An arginine on a strand of the target offers a binder both a long charged side chain and a stretch of backbone to pair with. It belongs to a two-component system response regulator from Actinomycetes, possibly a single domain of that protein, and the binder is a nanobody.

Target sequence: MDDSRHEVRRAGRTVELSPTEYRLLNYLLSHQGHVLSRAQILEAVWQYDFGGDTVVVERFISNLRRKIDQGHAPLLHTVRGVGYTLREQAHK

Starting nanobody: QVQLQESGGGLVQAGGSLRLSCAASGRTDGIYAMGWFRQAPGTEREFVAAIYVSVGIEYYADSVKGRFTISIDKAKNTVYLQMNSLKPEDTAVYYCAANELSPSLKYTTYWGQGTQVTVSS

The two are predicted to dock like this:
């Protein structure tokens, strides 16, 4: 994918994302099914800076989850103590 | 490893429609996204649309949004690009691409041979 922002859709509906939410979704999708730590996400999406804080990751994960999962089967999952993953939810 | 076969290209008048298909074969288990790029003579290859296979999230370039729709038949490992309201500037060779992520986190992109789409005025 290039750096240009593209239209994102789920289930026939456009998903409106901020630039940072867009980069976060792209990173999660590129590692679909893999659990990514807060530190990995911070580095990939925000790049290192001297004031970086992993708490910002939680805020953006919450925002992204609200935008892509609400009203649909969950795709963005928290793995307690480890990190986050984007995947299709398995049936019981 | 993975082979991609495009079909559905051709000549069409402006305002018309075409549907491209791309069938993936071989070892497809690691394919997490499939999509389309295009290249006109004298230009760089540009992104058109993509779909993330299992999660169903779709991406579209600004130039095609509202006109093109990507879809997938998972049972056939086939992605489709429905192109409506075609314009002469959509004339290009359209390439199917598939993205693989290996268990060792190695990324590989596979490309088809391309199919010509020509939109006459």
């Amino acid at each position: 994918m290039d750096d240009s922002r593209h239209e994102v859709r789920r289930a026939g509906r456009t998903v409106e994302l901020s630039p940072t939410e867009y980069r976060l979704l792209n990173y999660l999708l590129s590692h679909q099914g893999h659990v990514l730590s807060r530190a990995q996400i911070l580095e990939a999406v925000w790049q290192y800076d001297f004031g970086g804080d992993t708490v910002v990751v939680e805020r953006f994960i919450s925002n992204l989850r609200r935008k892509i999962d609400q009203g649909h089967a969950p795709l963005l999952h928290t793995v307690r103590g480890v990190g986050y993953t984007l995947r299709e939810q398995a049936h019981k | 490893q993975v082979q991609l076969q495009e079909s559905g290209g051709g000549l069409v008048q402006a305002g018309g429609s075409l549907r491209l298909s791309c069938a993936a074969s071989g070892r497809t288990d690691g394919i997490y996204a499939m999509g389309w790029f295009r290249q006109a003579p004298g230009t760089e290859r540009e992104f058109v649309a993509a779909i993330y296979v299992s999660v169903g999230i779709e991406y579209y370039a600004d130039s095609v949004k509202g006109r093109f729709t990507i879809s997938i038949d998972k049972a056939k490992n086939t992605v489709y690009l429905q192109m409506n309201s075609l314009k002469p500037e959509d004339t290009a060779v359209y390439y199917c691409a598939a993205n693989e992520l290996s268990p060792s986190l190695k990324y590989t992109t596979y490309w088809g041979q391309g199919t010509q789409v020509t939109v006459s005025s």

Numbering runs sequentially along each chain, not by an antibody scheme. The arginine is the target's Arg9. The nanobody's CDR2 loop and adjoining framework lie along its strand and reach the target's helical Leu29, while CDR3 meets the end of that helix. Every structure and effect on binding here comes from computation, not experiment. Each trial makes replacements in the parent, the best nanobody so far.

What do Ala33Thr in CDR1 and Lys106Tyr in CDR3 do together, given that neither original residue holds a steady contact with the target? They bring a large predicted loss, and the parent stays. The variant has no reliable modelled pose, and the original contacts do not explain why.

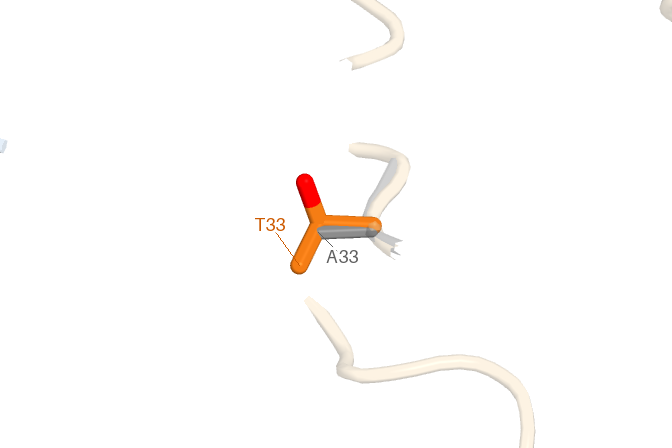
Ala33Thr is overlaid on the parent's pose with no target residue near enough to draw; close-ups show old side chains in gray, new ones in orange and target residues in blue. These views use one predicted model apiece and draw its polar contacts as dashes; the text goes by what most predictions agree on, which may be fewer bonds.

Glu58 in CDR2 pairs its backbone with the target's Arg9, and Leu101 in CDR3 grazes the target's Ser30, His31 and His34. What follows from Glu58Gln with Leu101His? Predicted binding is about the same, so neither is kept. Gln58 preserves the backbone bond, which needs no side-chain charge, and His101 rests against the target's Gln32.

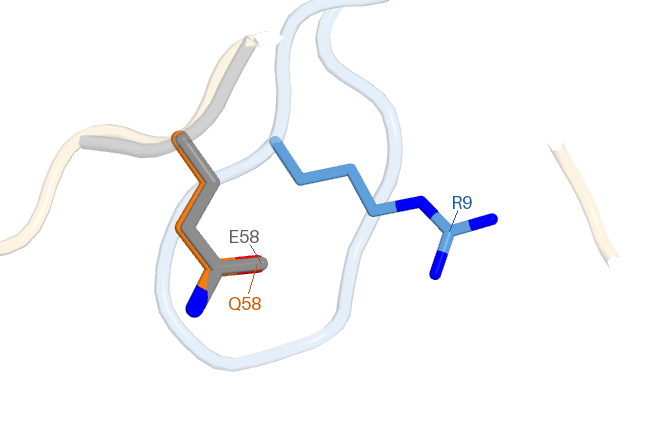
Glu58Gln is shown beside the target's Arg9.

How does the nanobody respond to Tyr52Ile, Ser54Gly and Gly56Gln in CDR2, plus Tyr107Asn in CDR3? On the target, Tyr52 touches Leu29, Ser54 hydrogen-bonds to Gln32, Gly56 brushes Arg9, and Tyr107 hydrogen-bonds to His31 and the Ser30 backbone. The variant is expected to be a much weaker binder and is dropped. It cannot be placed with confidence. Disturbing both loops may be too much, but no single replacement can be blamed.

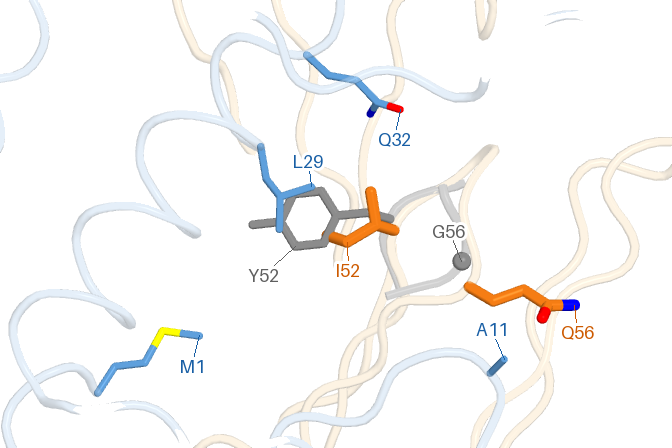
Tyr52Ile and Gly56Gln are shown with the target's Met1, Ala11, Leu29 and Gln32.

What about Tyr52Ser alone, which removes the ring lying against the target's Leu29? There is little predicted change, and the parent stands. Serine still touches Leu29, while nearby contacts shift: the binder's Tyr32 gains the target's Gln32, and Val55 loses it. The aromatic ring appears dispensable.

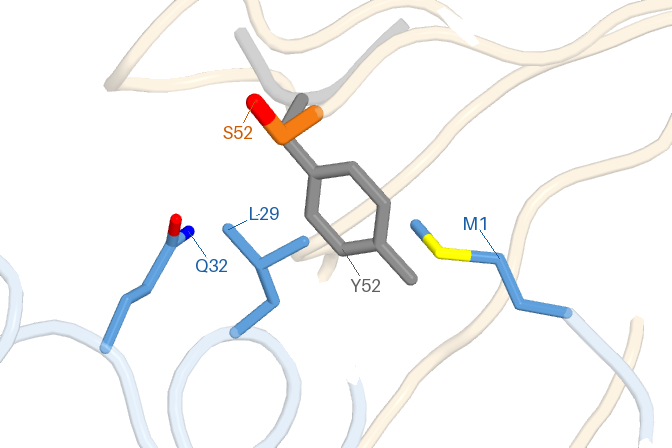
Tyr52Ser is shown near the target's Met1, Leu29 and Gln32.

The binder's Asp29 in CDR1 and Glu100, Lys106 and Thr108 in CDR3 all lack steady target contacts. What comes of Asp29Ser, Glu100Arg, Lys106Tyr and Thr108Tyr? The result is a large predicted gain, and this becomes the parent. Only Tyr106 reaches the target, lying against Met1 and hydrogen-bonding to His6. Elsewhere, Glu58 settles against the target's Arg9, and Pro103 meets its Ser30 as Tyr107 lets go. The new tyrosine contact or a reshaped CDR3 could be responsible, but the credit belongs to the group.

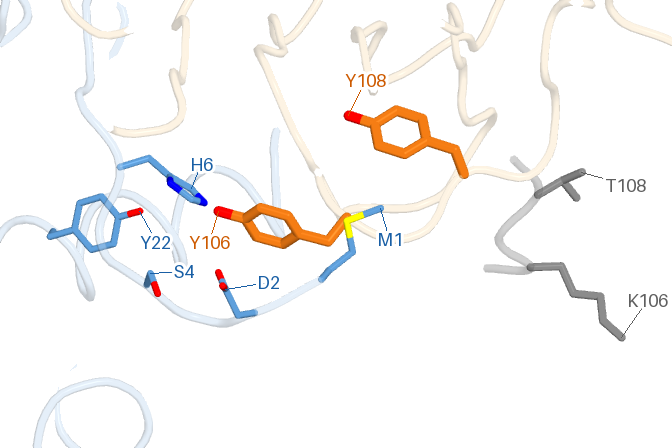
Lys106Tyr and Thr108Tyr are shown with the target's Met1, Asp2, His6 and Tyr22, the old binder overlaid on the new pose.

Val55 in CDR2 sits among the target's Gln32, Leu75, Leu86 and Arg87. What does Val55Arg do there? It is predicted to destabilize the complex greatly and is discarded. No dependable pose emerges. A long, positive side chain probably suits neither the leucines nor the neighboring arginine.

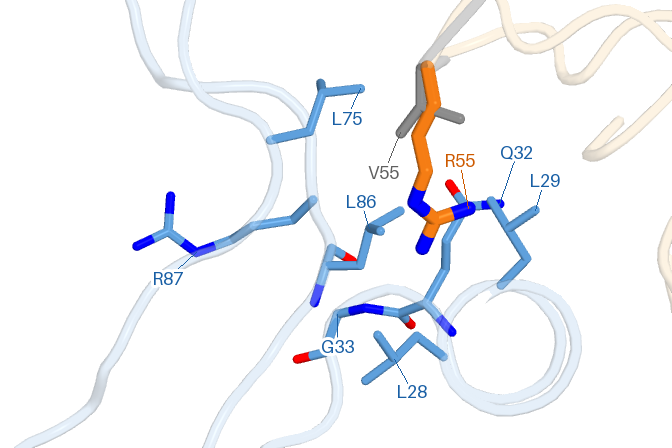
Val55Arg is overlaid on the parent's pose among the target's Leu29, Gln32, Leu75, Leu86 and Arg87.

And what of Val55Thr at that same spot, combined with Pro103Ser, which replaces the CDR3 proline resting on the target's Ser30? This variant is predicted to bind more weakly, so the parent remains. Thr55 keeps most of valine's neighbors, trading Leu86 for Leu29. Ser103 makes a backbone hydrogen bond to Ser30, and Tyr106 loses the target's Met1. Either a hydroxyl among leucines or a looser CDR3 might account for the cost.

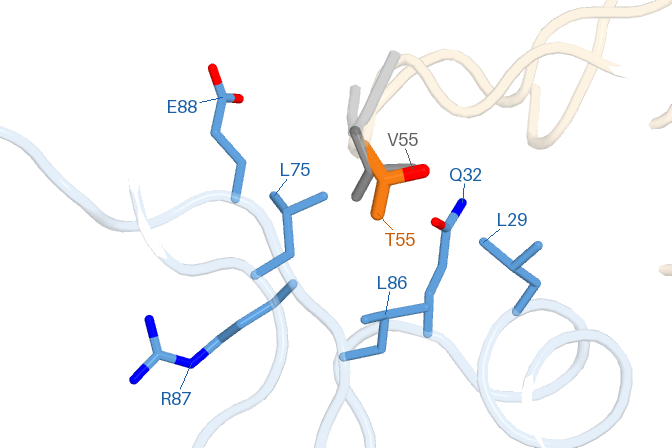
Val55Thr is shown with the target's Leu29, Gln32, Leu75, Leu86 and Arg87.

What happens with Tyr52Leu, Ile57Pro, Pro103Lys and Tyr106Leu? In the parent, Tyr52 touches the target's Leu29, Ile57 its Arg10, Leu29 and Leu75, Pro103 its Ser30, and Tyr106 its Met1 and His6. A large predicted loss rules the set out. The pose becomes uncertain. Proline might distort the backbone just before the paired Glu58, though the replacements cannot be separated.

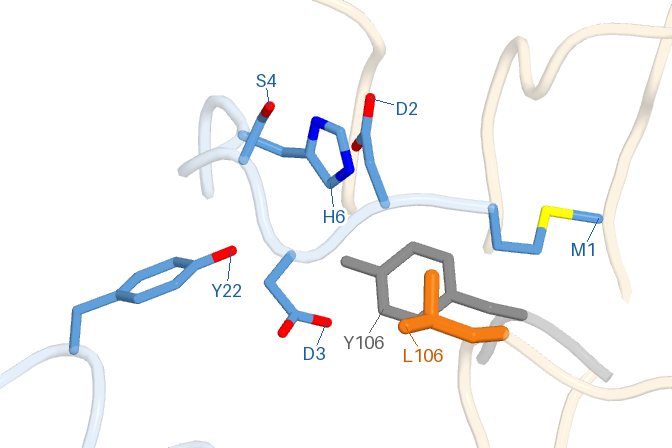
Tyr106Leu is overlaid on the parent's pose near the target's Met1, Asp2, His6 and Tyr22.

Thr109 in CDR3 has no lasting contact with the target, so what does Thr109Asp do? It is predicted to stabilize the complex and is carried forward. Asp109 makes no steady contact either, while Val55 loses the target's Gln32 and Tyr106 its Met1. The contacts do not explain the result; an effect on loop shape or overall charge is possible.

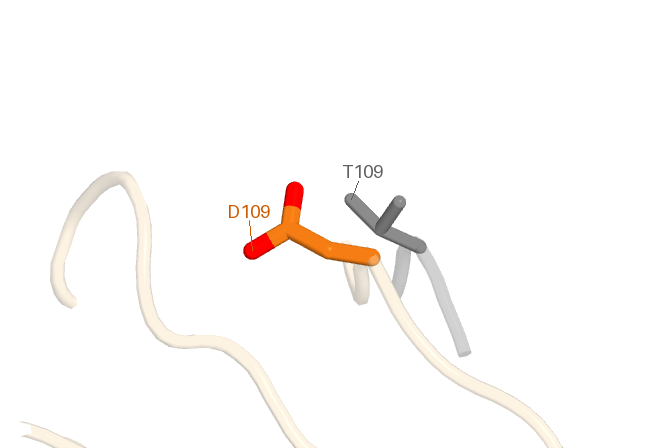
Thr109Asp is shown with no target residue close enough to draw.

Gly56 in CDR2 skims the target's Arg9, Arg10 and Ala11, and Leu105 in CDR3 skims its His6. How do Gly56Tyr and Leu105Tyr fare? Predicted binding hardly moves, and the parent is retained. Tyr56 pairs its backbone with Ala11, while Tyr105 lies against His6 and hydrogen-bonds to the target's Tyr22. New bonds need not help, perhaps because they displace equally good bonds to water.

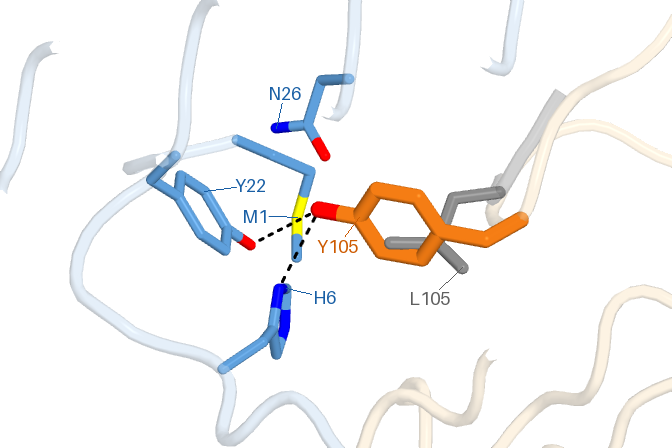
Leu105Tyr is shown with the target's Met1, His6, Tyr22 and Asn26.

What is the effect of Val55Ile with Ile57Tyr, when Val55 touches the target's Leu75 and Arg87, and Ile57 its Arg10, Leu29 and Leu75? The nanobody is predicted to bind far more weakly, and both are set aside. It has no trustworthy pose. Both side chains grow beside the same Leu75, so crowding is a plausible cause.

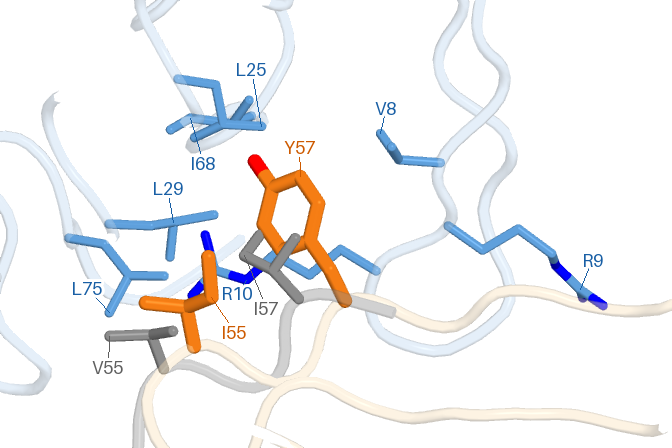
Ile57Tyr and Val55Ile are shown with the target's Arg9, Arg10, Leu25, Leu29 and Leu75.

Ala33 still has no steady target contact, and Leu105 only brushes the target's His6. What do Ala33Thr and Leu105Ile yield? This variant is expected to be a stronger binder and becomes the parent. Neither position gains a contact. However, framework Thr69 and the Phe68 backbone now hydrogen-bond to the target's Arg9, and Val55 regains the target's Gln32 as Ser54 loses its bond there. A subtle repositioning may be the reason. Thr33 and Tyr106, which together gave a predicted loss in the first trial, now coexist, so the surrounding sequence seems to matter.

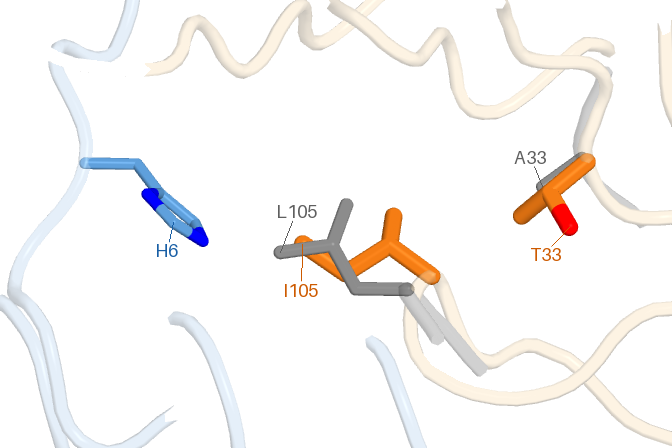
Leu105Ile and Ala33Thr are shown with the target's His6.

What if Ser29Asp, Tyr106Lys and Asp109Thr restore starting residues, alongside Ser54Gly? The binder's Ser29 and Asp109 hold no steady contacts, Tyr106 touches the target's Asp2, and Ser54 grazes its Gln32 and Glu88. The predicted outcome is essentially unchanged, and the parent continues. Lys106 loses the target, Gly54 grazes only Glu88, and Val55 slips off Gln32. Tyr106 thus looks inessential here, and even the earlier benefit of Asp109 may depend on context.

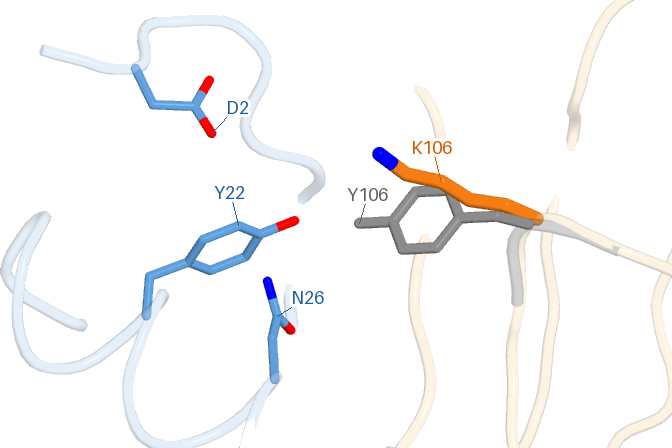
Tyr106Lys is shown near the target's Asp2, Tyr22 and Asn26.

Ile57 lies against the target's Arg10, Leu29 and Leu75, and Pro103 against its Ser30 and Gln32. Where do Ile57Leu and Pro103Thr lead? They produce a large predicted loss and are not kept. Leu57 retains its neighbors and adds the target's Leu25, while Thr103 holds Ser30 but loses Gln32. Altered branching at 57 or the missing proline ring could be at fault.

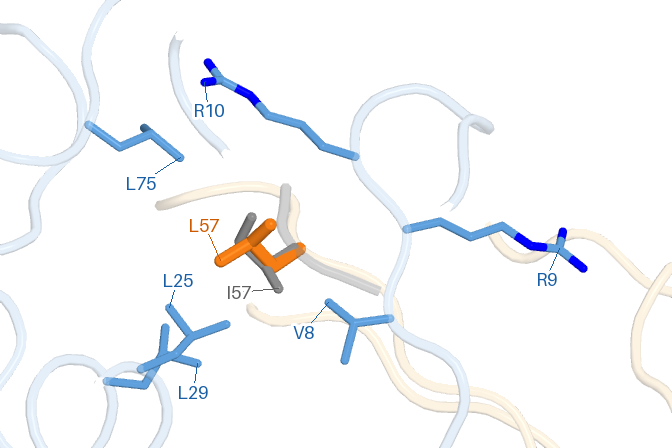
Ile57Leu is shown with the target's Arg10, Leu25, Leu29 and Leu75.

Glu58 now pairs with and leans on the target's Arg9, and also hydrogen-bonds to the backbone of its Ala11 and Gly12. What does Glu58Trp do? The complex is predicted to be greatly destabilized, so glutamate stays. No convincing pose is found. Since glutamine was tolerated in an earlier pair, the likely problem is tryptophan's bulk and its inability to accept those hydrogen bonds, more than the lost charge.

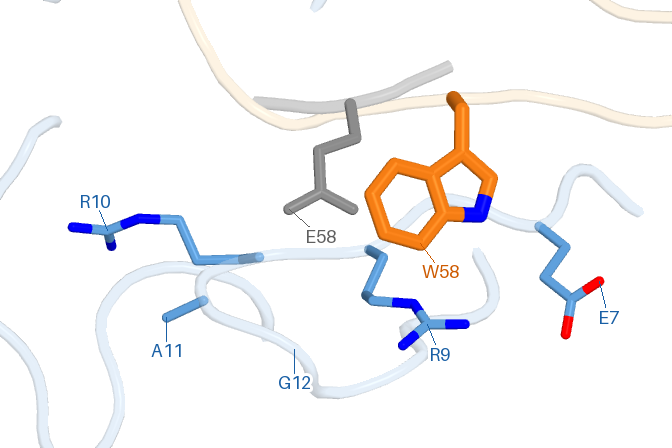
Glu58Trp is shown with the target's Glu7, Arg9, Arg10, Ala11 and Gly12.

How does Tyr59Trp fare in CDR2, where tyrosine nestles among the target's His6, Val8, Tyr22 and Leu29 and hydrogen-bonds to its Asn26? Much weaker binding is predicted, and the parent is unchanged. Tryptophan keeps those neighbors, adds the target's Leu25, and bonds to Tyr22 instead of Asn26. Tyrosine's size and hydroxyl probably match this space between strand and helix better, despite tryptophan's wider contact.

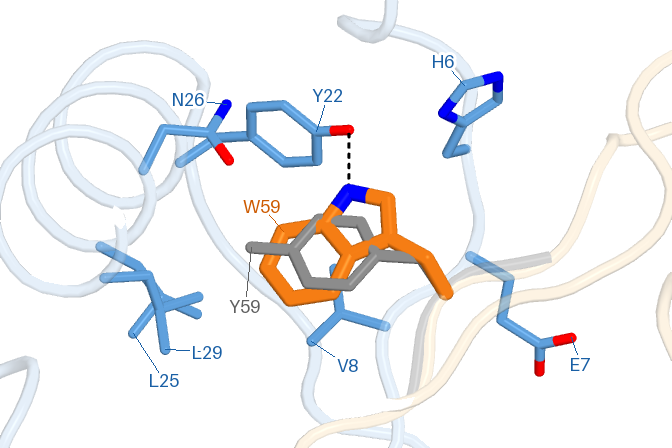
Tyr59Trp is shown among the target's His6, Val8, Tyr22, Leu25, Asn26 and Leu29.

What does Ile57Tyr do alone, in place of the isoleucine touching the target's Arg10, Leu29 and Leu75? It brings a large predicted loss and is rejected. Again there is no reliable pose, suggesting that the ring overfills this spot. It could account for the earlier result with Val55Ile, whose own effect remains unknown.

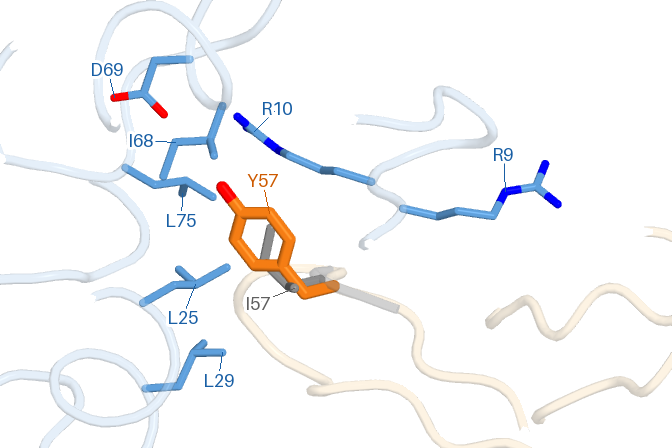
Ile57Tyr is shown with the target's Arg10, Leu25, Leu29, Ile68 and Leu75.

What about Pro103Val, at the CDR3 position resting on the target's Ser30 and Gln32? The variant is expected to be a far weaker binder, and proline is retained. Valine keeps Ser30 but loses Gln32. Every variant lacking this proline shows a predicted loss, which suggests that its ring sets the loop's shape, though only this trial isolates the position.

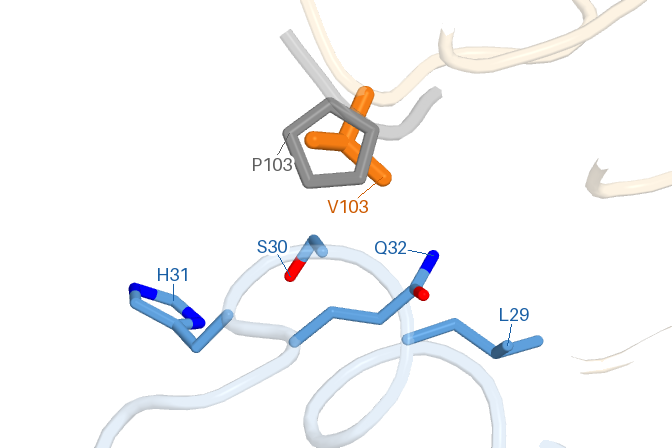
Pro103Val is shown with the target's Leu29, Ser30, His31 and Gln32.

The best design carries Asp29Ser, Ala33Thr, Glu100Arg, Leu105Ile, Lys106Tyr, Thr108Tyr and Thr109Asp. It is predicted to bind far more tightly than the starting nanobody, with a confidently modelled interface.

Final nanobody: QVQLQESGGGLVQAGGSLRLSCAASGRTSGIYTMGWFRQAPGTEREFVAAIYVSVGIEYYADSVKGRFTISIDKAKNTVYLQMNSLKPEDTAVYYCAANRLSPSIYYYDYWGQGTQVTVSS

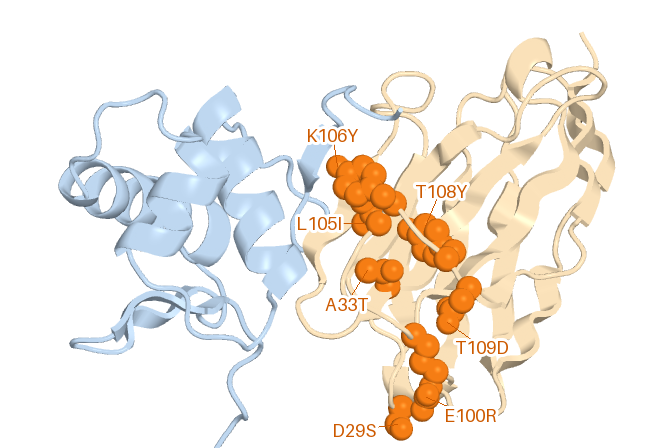
The final complex is shown with the target in pale blue, the binder in pale orange and the side chains that differ from the start as orange spheres.

For this target, the predictions favor a binder that pairs its backbone with the Glu7 to Arg9 strand, here through Tyr60 and Glu58, with framework Phe68 and Thr69 also holding Arg9. They favor a slim polar side chain at binder position 58, tyrosine at 59 to reach the target's Asn26, and compact, branched nonpolar residues, Val55 and Ile57, over the target's Leu75 and Leu29 patch. In CDR3, they favor proline at 103 against the target's Ser30 and Gln32.

The replacements to avoid are arginine at 55, tyrosine at 57, tryptophan at 58 or 59, and valine at 103. Binder positions 52, 54, 105 and 106 appear more forgiving. The predicted gains all come from CDR1 and CDR3 positions that had little or no target contact, so the predictions favor preserving the CDR2 core and varying its surroundings.